The target is a sulfurtransferase from Rhodopseudomonas, and the sequence used may cover just one domain of it. The site spans helices and loops, combining a polar surface rich in arginine and histidine with a hydrophobic stretch near the C-terminus.

Target sequence: MTVKPISALEAHRLVAEGAVLIDIRERHEIAREHIDGAVAMPLTAFNSADLQAARGRKAIFFCHSGARTRMYSGQIAAKAQGVCEAAYAISGGILAWRKAGFETVKGPERPGLLKRLFGGKKDS

Starting design, a 72-residue minibinder: QNYSGYSKEQKIKVYINALRPLSPAEFDESADELYQWTKDEYSLDKIKELFKQEGMTSHFDFYIESIRPYLQ

Co-folded model of the target and the binder:
């Protein structure tokens, strides 16, 4: 089994047809912004996790930008093998999902690295 | 805190070095910020050169994958 990259639009369509979204991001990322109804399965917890929620279903994995789903597609495919009907990844991750106009649930904002490194005077 | 007086290019190098210890998740989020901060003044070839100067050539590959949604 291979992980097929798909657009956010196609992912949204497949979810409407019964596919399951699987968020492979870390818990703090999910807390800041997530797709409602997605199953949380951080990549760092893959060795102990099970995919029972996706058994016999099309599974659509996503991360922030698509980079992690692309770079770790082999590990994702191995996890989905023998469990899921098919495995997909959202090209462009949650960024593409949001850019396509689909809803996300947002939590509290966290200051970025720029502000942490160079913050001290606003907008200067 | 000691970066007053640094040029923007010097600050970008500081930023790039701060990416080194980050988890993939933290890197992904910071890559968005770095791209938005630099895209109007610095070409990707120039940013690649800065990563290389900081000994972070492999991190640049991950940076490109992280910002790919903005590139096309």
């Amino acid at each position: 089994m291979t992980v097929k990259p798909i657009s956010a639009l196609e992912a949204h369509r497949l979810v409407a047809e019964g596919a399951v979204l699987i968020d492979i991001r870390e818990r703090h990322e999910i807390a800041r912004e997530h797709i409602d109804g997605a199953v949380a399965m951080p990549l760092t917890a893959f060795n102990s996790a099970d995919l029972q929620a996706a058994r016999g279903r099309k599974a659509i994995f996503f991360c922030h930008s698509g980079a992690r789903t692309r770079m770790y597609s082999g590990q994702i495919a191995a996890k989905a093998q023998g469990v899921c009907e098919a495995a997909y990844a959202i090209s462009g991750g949650i960024l593409a999902w949001r850019k396509a106009g689909f809803e996300t649930v947002k939590g509290p904002e966290r200051p970025g690295l720029l502000k942490r490194l160079f913050g001290g005077k606003k907008d200067s | 805190q000691n970066y007053s007086g640094y040029s923007k290019e010097q600050k970008i190098k500081v930023y790039i070095n701060a990416l080194r210890p980050l988890s993939p998740a933290e890197f992904d989020e910071s890559a968005d910020e770095l791209y938005q901060w630099t895209k109007d003044e610095y070409s990707l070839d120039k940013i690649k050169e800065l990563f290389k100067q900081e000994g972070m050539t492999s991190h640049f590959d991950f940076y490109i994958e992280s910002i790919r949604p903005y590139l096309q």

At the start, binder helix 1 lay against the target's Leu113, Leu114, Leu117 and Phe118. Helix 2 ran from that stretch to the target's Glu29, Arg32, His64 and Arg68, and helix 4 met the target around Ser65, Arg70 and Leu95. All structures and binding outcomes here were computed, and none was measured.

## Mutant 1: S30P/S66N

Binder Ser30, in helix 2, grazed the target's Leu113, and Ser66, in helix 4, lay at the edge of the target's Ser65 and Ala67. In the S30P/S66N mutant, the predicted interaction with the target was about preserved, and the starting sequence remained the working design.

Pro30 touched the target as lightly as serine had. Asn66 hydrogen-bonded to the target's Arg70, while binder Glu65 lost its salt bridge to that arginine, so the changes may have offset each other.

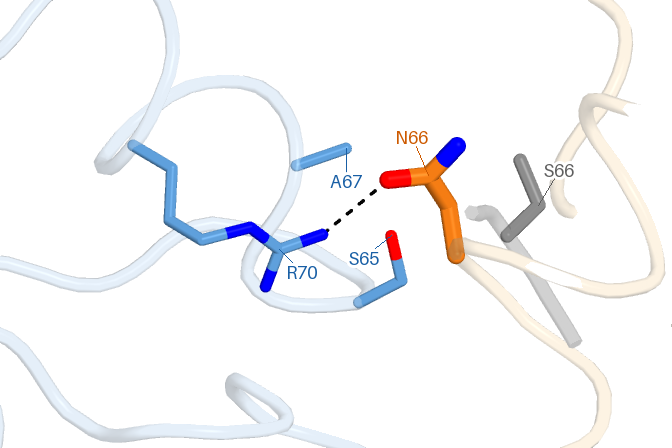
S66N, with the old side chain in gray, the new one in orange and target Ser65, Ala67 and Arg70 in blue. Dashes in these pictures mark polar contacts in a single prediction; the text goes by what most predictions agree on, which may be fewer bonds.

## Mutant 2: Y3A/E33D

Binder Tyr3, in the N-terminal loop, rested on the target's Phe118. Glu33, in helix 2, lay against the target's Gly112 and hydrogen-bonded to the backbone of its Leu113 and Leu114. With Y3A/E33D on the binder, predicted affinity decreased relative to the working design, and the pair was dropped.

The mutant could not be placed reliably on the target. Alanine removes an aromatic ring and aspartate has less reach than glutamate, but their effects could not be separated.

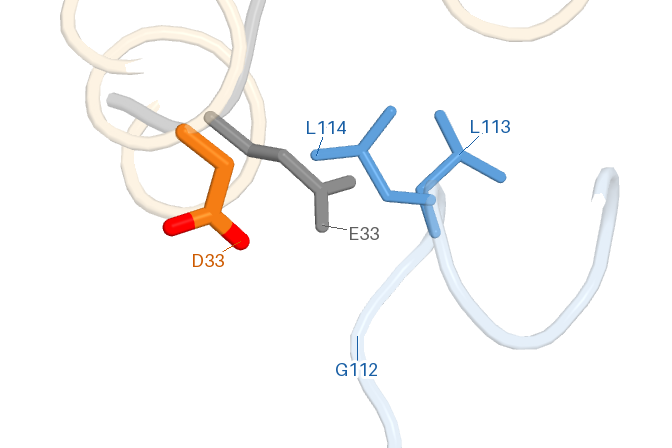
E33D beside target Gly112, Leu113 and Leu114.

## Mutant 3: S4E/P21D

Binder Ser4 and Pro21 sat in loops without lasting target contact. S4E/P21D was flagged as possibly neutral for predicted affinity and was not kept. Neither new carboxylate engaged the target, which probably explains why the added charge mattered so little.

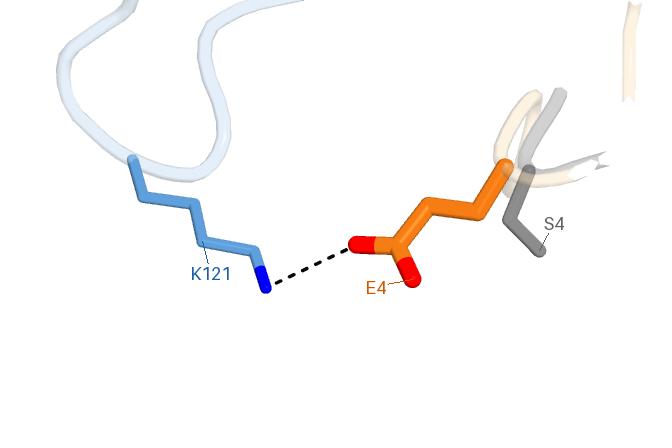
S4E shown with target Lys121.

## Mutant 4: A25G/E26Y

In binder helix 2, Ala25 rested against the target's Glu29, while its neighbor Glu26 had no regular partner. Following A25G/E26Y, the target was predicted to be bound better, and this mutant became the working design.

Tyr26 lay against the target's His28 and Arg110, while Gly25 only brushed the surface. An aromatic ring suits the flat faces of histidine and arginine, making tyrosine a plausible source of the gain, although glycine may also have let the helix settle differently.

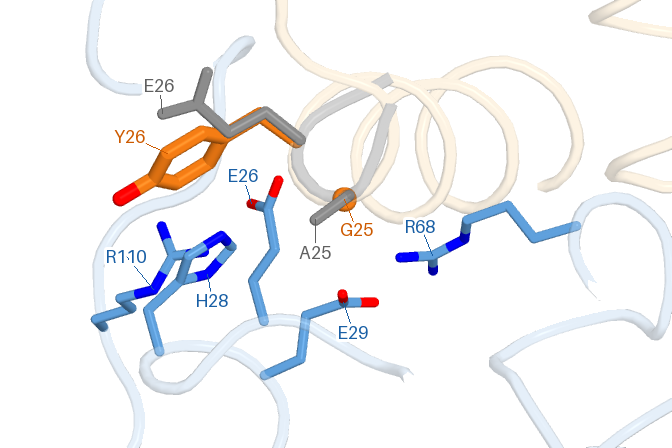
A25G/E26Y among target Glu26, His28, Glu29, Arg68 and Arg110.

## Mutant 5: Y15I/E65H

Binder Tyr15, in helix 1, covered the target's Leu113, Leu114 and Leu117, and Glu65, in helix 4, formed a salt bridge with the target's Arg70. In the Y15I/E65H mutant, the modelled interaction was greatly weakened, and the edits were discarded.

No dependable binding geometry emerged. Isoleucine lacks the ring's breadth and histidine lacks the negative charge, so the pair may have loosened separate parts of the interface at once.

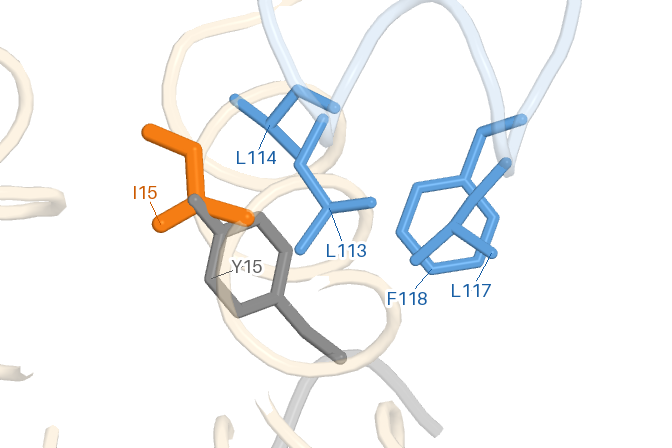
Y15I laid onto the earlier design's pose, with target Leu113, Leu114, Leu117 and Phe118.

## Mutant 6: T57D/F62M

In binder helix 4, Thr57 had no consistent target contact and Phe62 leaned on the target's Met71. With T57D/F62M, predicted affinity increased relative to the working design, and both edits were carried forward.

Neither new side chain held a contact, though the backbone of binder Glu65 gained a hydrogen bond to the target's Ser65. The helix may have seated differently, but the contacts do not clearly explain the gain.

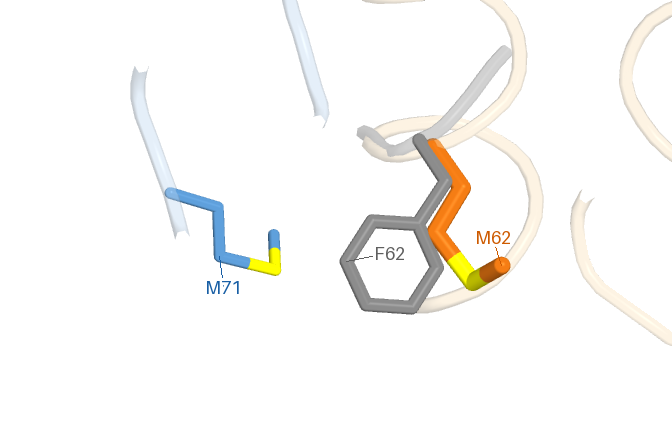
F62M beside target Met71.

## Mutant 7: V14L/Y26E

Binder Val14, in helix 1, touched the target's Phe118, and binder Tyr26 lay on the target's His28. V14L/Y26E was flagged for a possible loss of predicted affinity and was set aside.

Leu14 kept valine's contact, but the new glutamate only skimmed the target's His28 and Glu26. Replacing a ring with an acid near another acid seems the likelier cause.

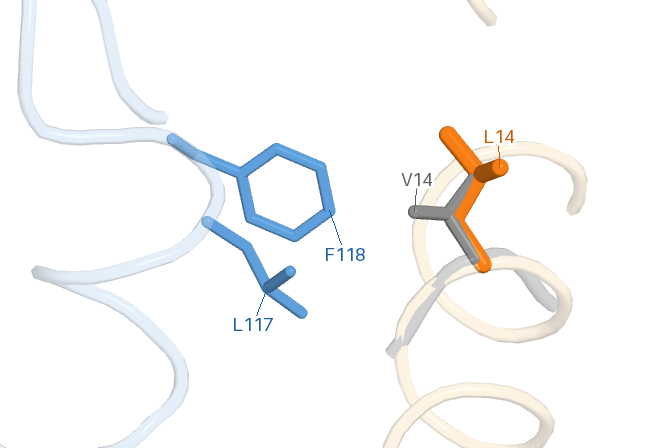
V14L with target Leu117 and Phe118.

## Mutant 8: D28N/E33N

Binder Asp28, in helix 2, touched the target's His64 and paired with its Arg68, despite lying near its Glu29. Binder Glu33 held the target backbone at Leu113 and Leu114. Following D28N/E33N, the target was expected to be bound far worse than by the working design, which stayed unchanged.

The model found no convincing placement. A neutral amide cannot form the salt bridge that Asp28 made, which may account for the loss, though Asn33 could have contributed.

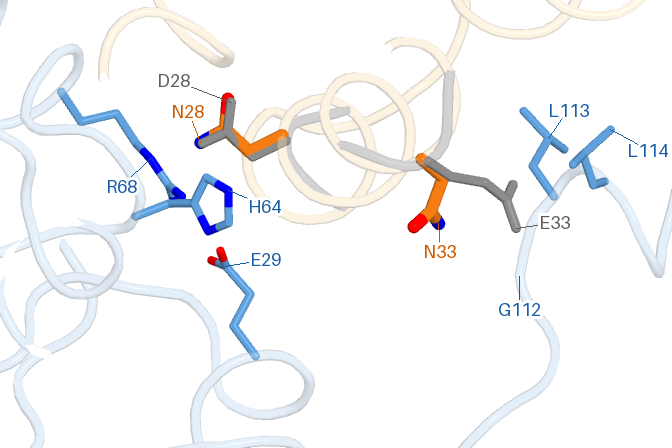
D28N/E33N laid onto the earlier design's pose, with target Glu29, His64, Arg68, Gly112, Leu113 and Leu114.

## Mutant 9: Y15F/G25D

Binder Tyr15 lay across the target's leucine cluster, and Gly25 lightly touched the target's His28, Glu29 and Arg68. In the Y15F/G25D mutant, the predicted interaction was much weaker, so neither edit was retained.

Phe15 kept the leucine contacts. Asp25 hydrogen-bonded to the target's His28 but sat against its Glu26 and close to its Glu29. Charge repulsion is a reasonable explanation, although loss of the tyrosine hydroxyl was not tested alone.

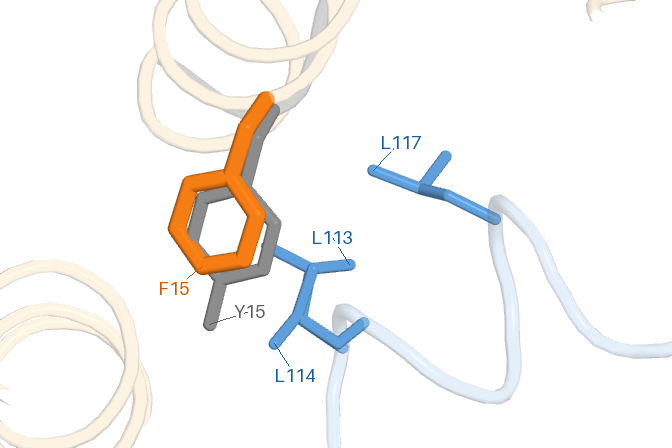
Y15F against target Leu113, Leu114 and Leu117.

## Mutant 10: P24I/E33D

Binder Pro24, in helix 2, rested on the target's Arg68, and Glu33 still bonded to the target backbone at Leu113 and Leu114. With P24I/E33D, computed affinity increased greatly, and this mutant became the working design.

Ile24 kept proline's partner, while Asp33 gave up the backbone bonds and only grazed the target's Arg32. Those bonds were evidently dispensable here. Isoleucine may fit the arginine's aliphatic stem or the helix better, but no added contact explains so large a gain. E33D had also appeared in mutant 2, which suggests that its companion edit or the background decided the outcome.

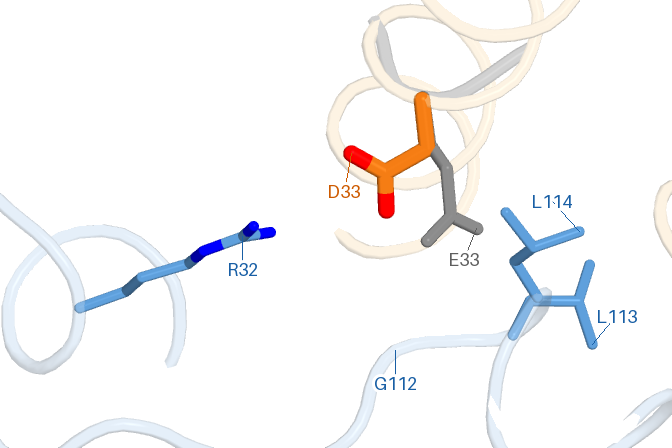
E33D with target Arg32, Gly112, Leu113 and Leu114.

## Mutant 11: Y26Q/S66N

Binder Tyr26 lay against the target's His28, and Ser66 sat loosely by the target's His64, Ser65 and Leu95. Y26Q/S66N was flagged for a possible large loss of predicted affinity and was rejected.

Gln26 made only glancing contact. Asn66 hydrogen-bonded to the target's Ser65, while binder Glu65 lost its bond there and binder Pro69 left the target's Leu95. Since S66N had been tolerated in mutant 1, the missing ring is the stronger suspect, though the background differed.

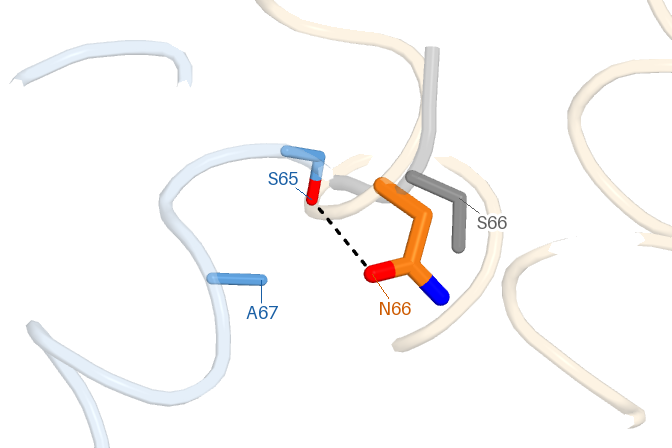
S66N beside target Ser65 and Ala67.

## Mutant 12: S7R/Y26H

Binder Ser7 occupied a loop with no stable target contact, and Tyr26 again began on the target's His28. Following S7R/Y26H, the target was predicted to be bound worse than by the working design, and the pair was dropped.

Arg7 found no partner, and binder Tyr3 lost the target's Phe118. His26 both touched and hydrogen-bonded to the target's His28. The smaller ring may be only a partial substitute for tyrosine, or Arg7 may have disturbed the N-terminal loop.

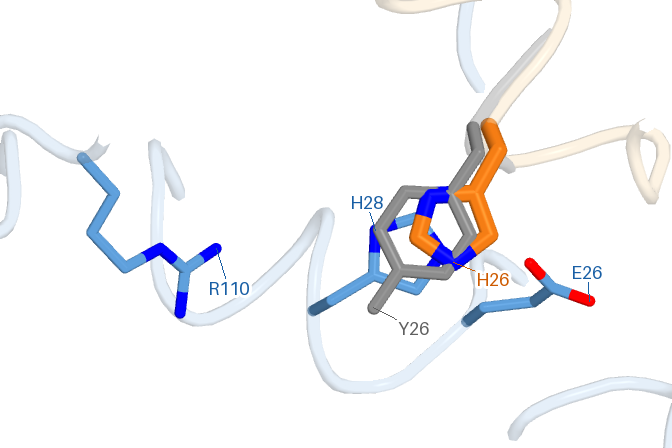
Y26H with target Glu26, His28 and Arg110.

## Mutant 13: D28P/I67N

Binder Asp28 contacted the target's His64 and bridged to its Arg68, while Ile67, in helix 4, had no persistent target contact. In the D28P/I67N mutant, the modelled interaction was sharply weakened, and the working design stood.

Pro28 still touched the histidine but made no salt bridge, echoing the charge removal in mutant 8. Proline may also have strained helix 2, and a polar residue at 67 may have unsettled the binder's own packing.

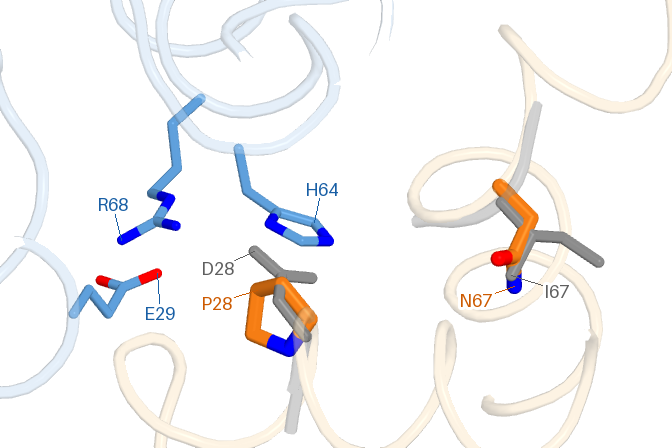
D28P/I67N with target Glu29, His64 and Arg68.

## Mutant 14: K8R/E29I

Binder Lys8, in helix 1, touched the target's Asp123 and Ser124 and bonded to the aspartate's backbone. Binder Glu29, in helix 2, hydrogen-bonded to the target's His28 and formed a salt bridge with its Arg32. With K8R/E29I, predicted affinity fell far below that of the working design, and neither edit was kept.

The mutant's position on the target was uncertain. Arginine preserves lysine's charge, whereas isoleucine can make none of glutamate's polar interactions, so E29I probably cost more.

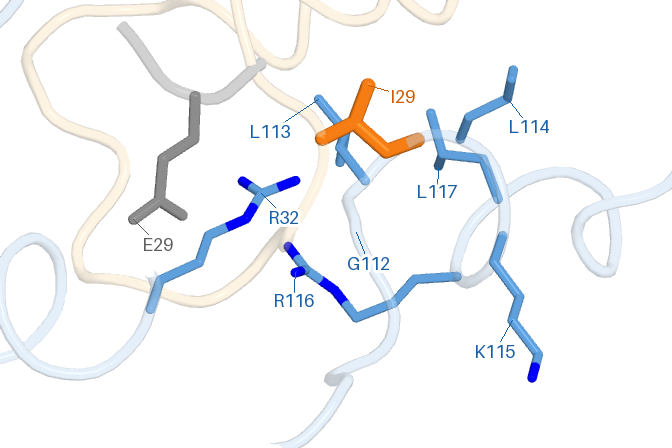
E29I laid onto the earlier design's pose, with target Arg32 and the stretch from Gly112 to Leu117.

## Mutant 15: K11Y/Y15M

In binder helix 1, Lys11 lay along the target's Phe118 and paired with its Asp123, while Tyr15 covered that phenylalanine and the leucine cluster. The prediction flagged K11Y/Y15M for a possible large affinity loss, and it was discarded.

Tyr11 kept the phenylalanine contact but lost the salt bridge. Met15 reached the leucines, but both it and binder Trp37 lost the target's Phe118. Thinner hydrophobic coverage and the missing charge pair could each have contributed.

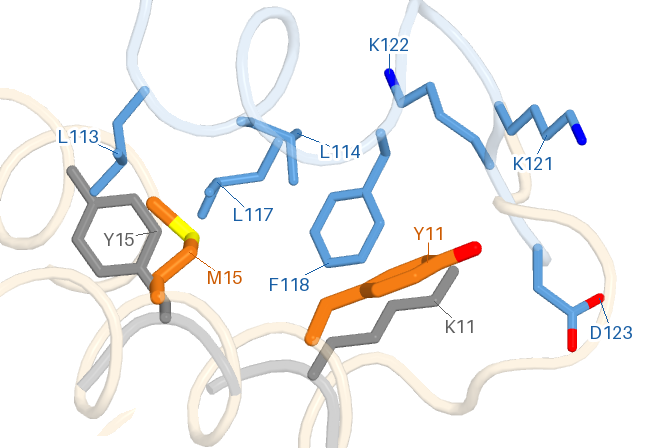
K11Y/Y15M with target Leu113, Leu114, Leu117, Phe118 and Asp123.

## Mutant 16: I24L/Y26E

Binder Ile24 rested on the target's Arg68, and binder Tyr26 on the target's His28. Following I24L/Y26E, the target was expected to be bound far worse than by the working design, and the edits were not adopted.

Leu24 kept the arginine and also reached the target's Tyr72, but the new glutamate scarcely met the histidine. Every mutant that replaced Tyr26 fared worse, pointing to its ring as important, although each carried a second edit.

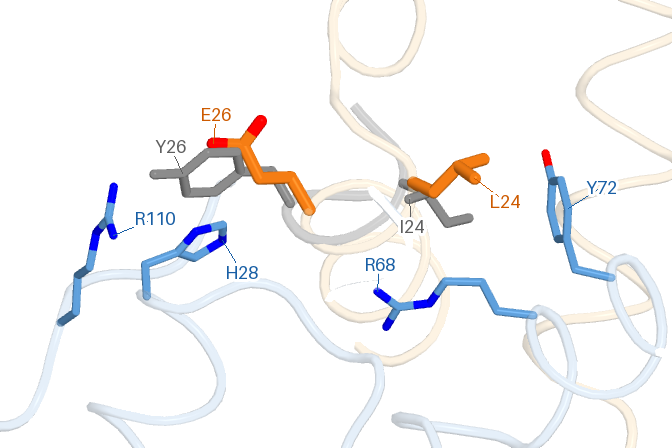
I24L/Y26E with target His28, Arg68, Tyr72 and Arg110.

## The resulting design

The best design was mutant 10, carrying P24I/A25G/E26Y/E33D/T57D/F62M. It was predicted to bind far better than the start, with a confidently modelled interface.

Final sequence: QNYSGYSKEQKIKVYINALRPLSIGYFDESADDLYQWTKDEYSLDKIKELFKQEGMDSHFDMYIESIRPYLQ

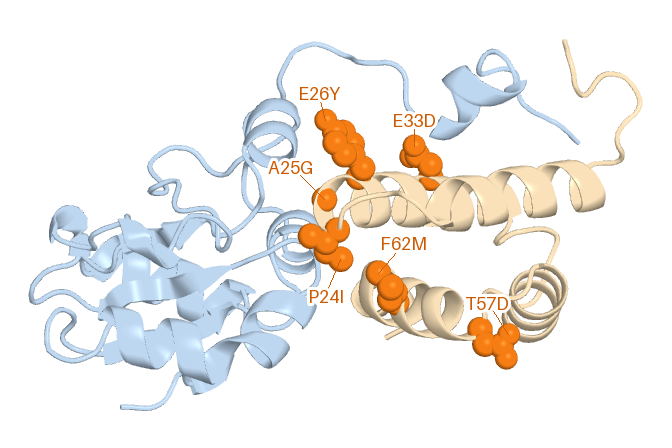
The whole final complex, with the target pale blue, the binder pale orange and the side chains that differ from the start as orange spheres.

The predictions favor broad hydrophobic cover over the target's Leu113, Leu114, Leu117 and Phe118, supplied here by binder Tyr3, Val14, Tyr15, Ala18 and Trp37, with Lys8 and Lys11 reaching the target's Asp123. On the polar surface, they favor acids at binder positions 28, 29 and 65, facing the target's Arg68, Arg32 and Arg70 respectively. They also favor tyrosine at binder position 26 against the target's His28, with isoleucine at 24 and a small, uncharged residue at 25. Binder Pro69 and Tyr70 completed the interface on the target's Leu95.

Because edits came in pairs, these individual preferences remain inferences. The predictions argue against acids at binder positions 25 and 26, near the target's glutamates, against replacing Tyr15 or Tyr26, and against removing the charges that pair with the target's arginines and Asp123.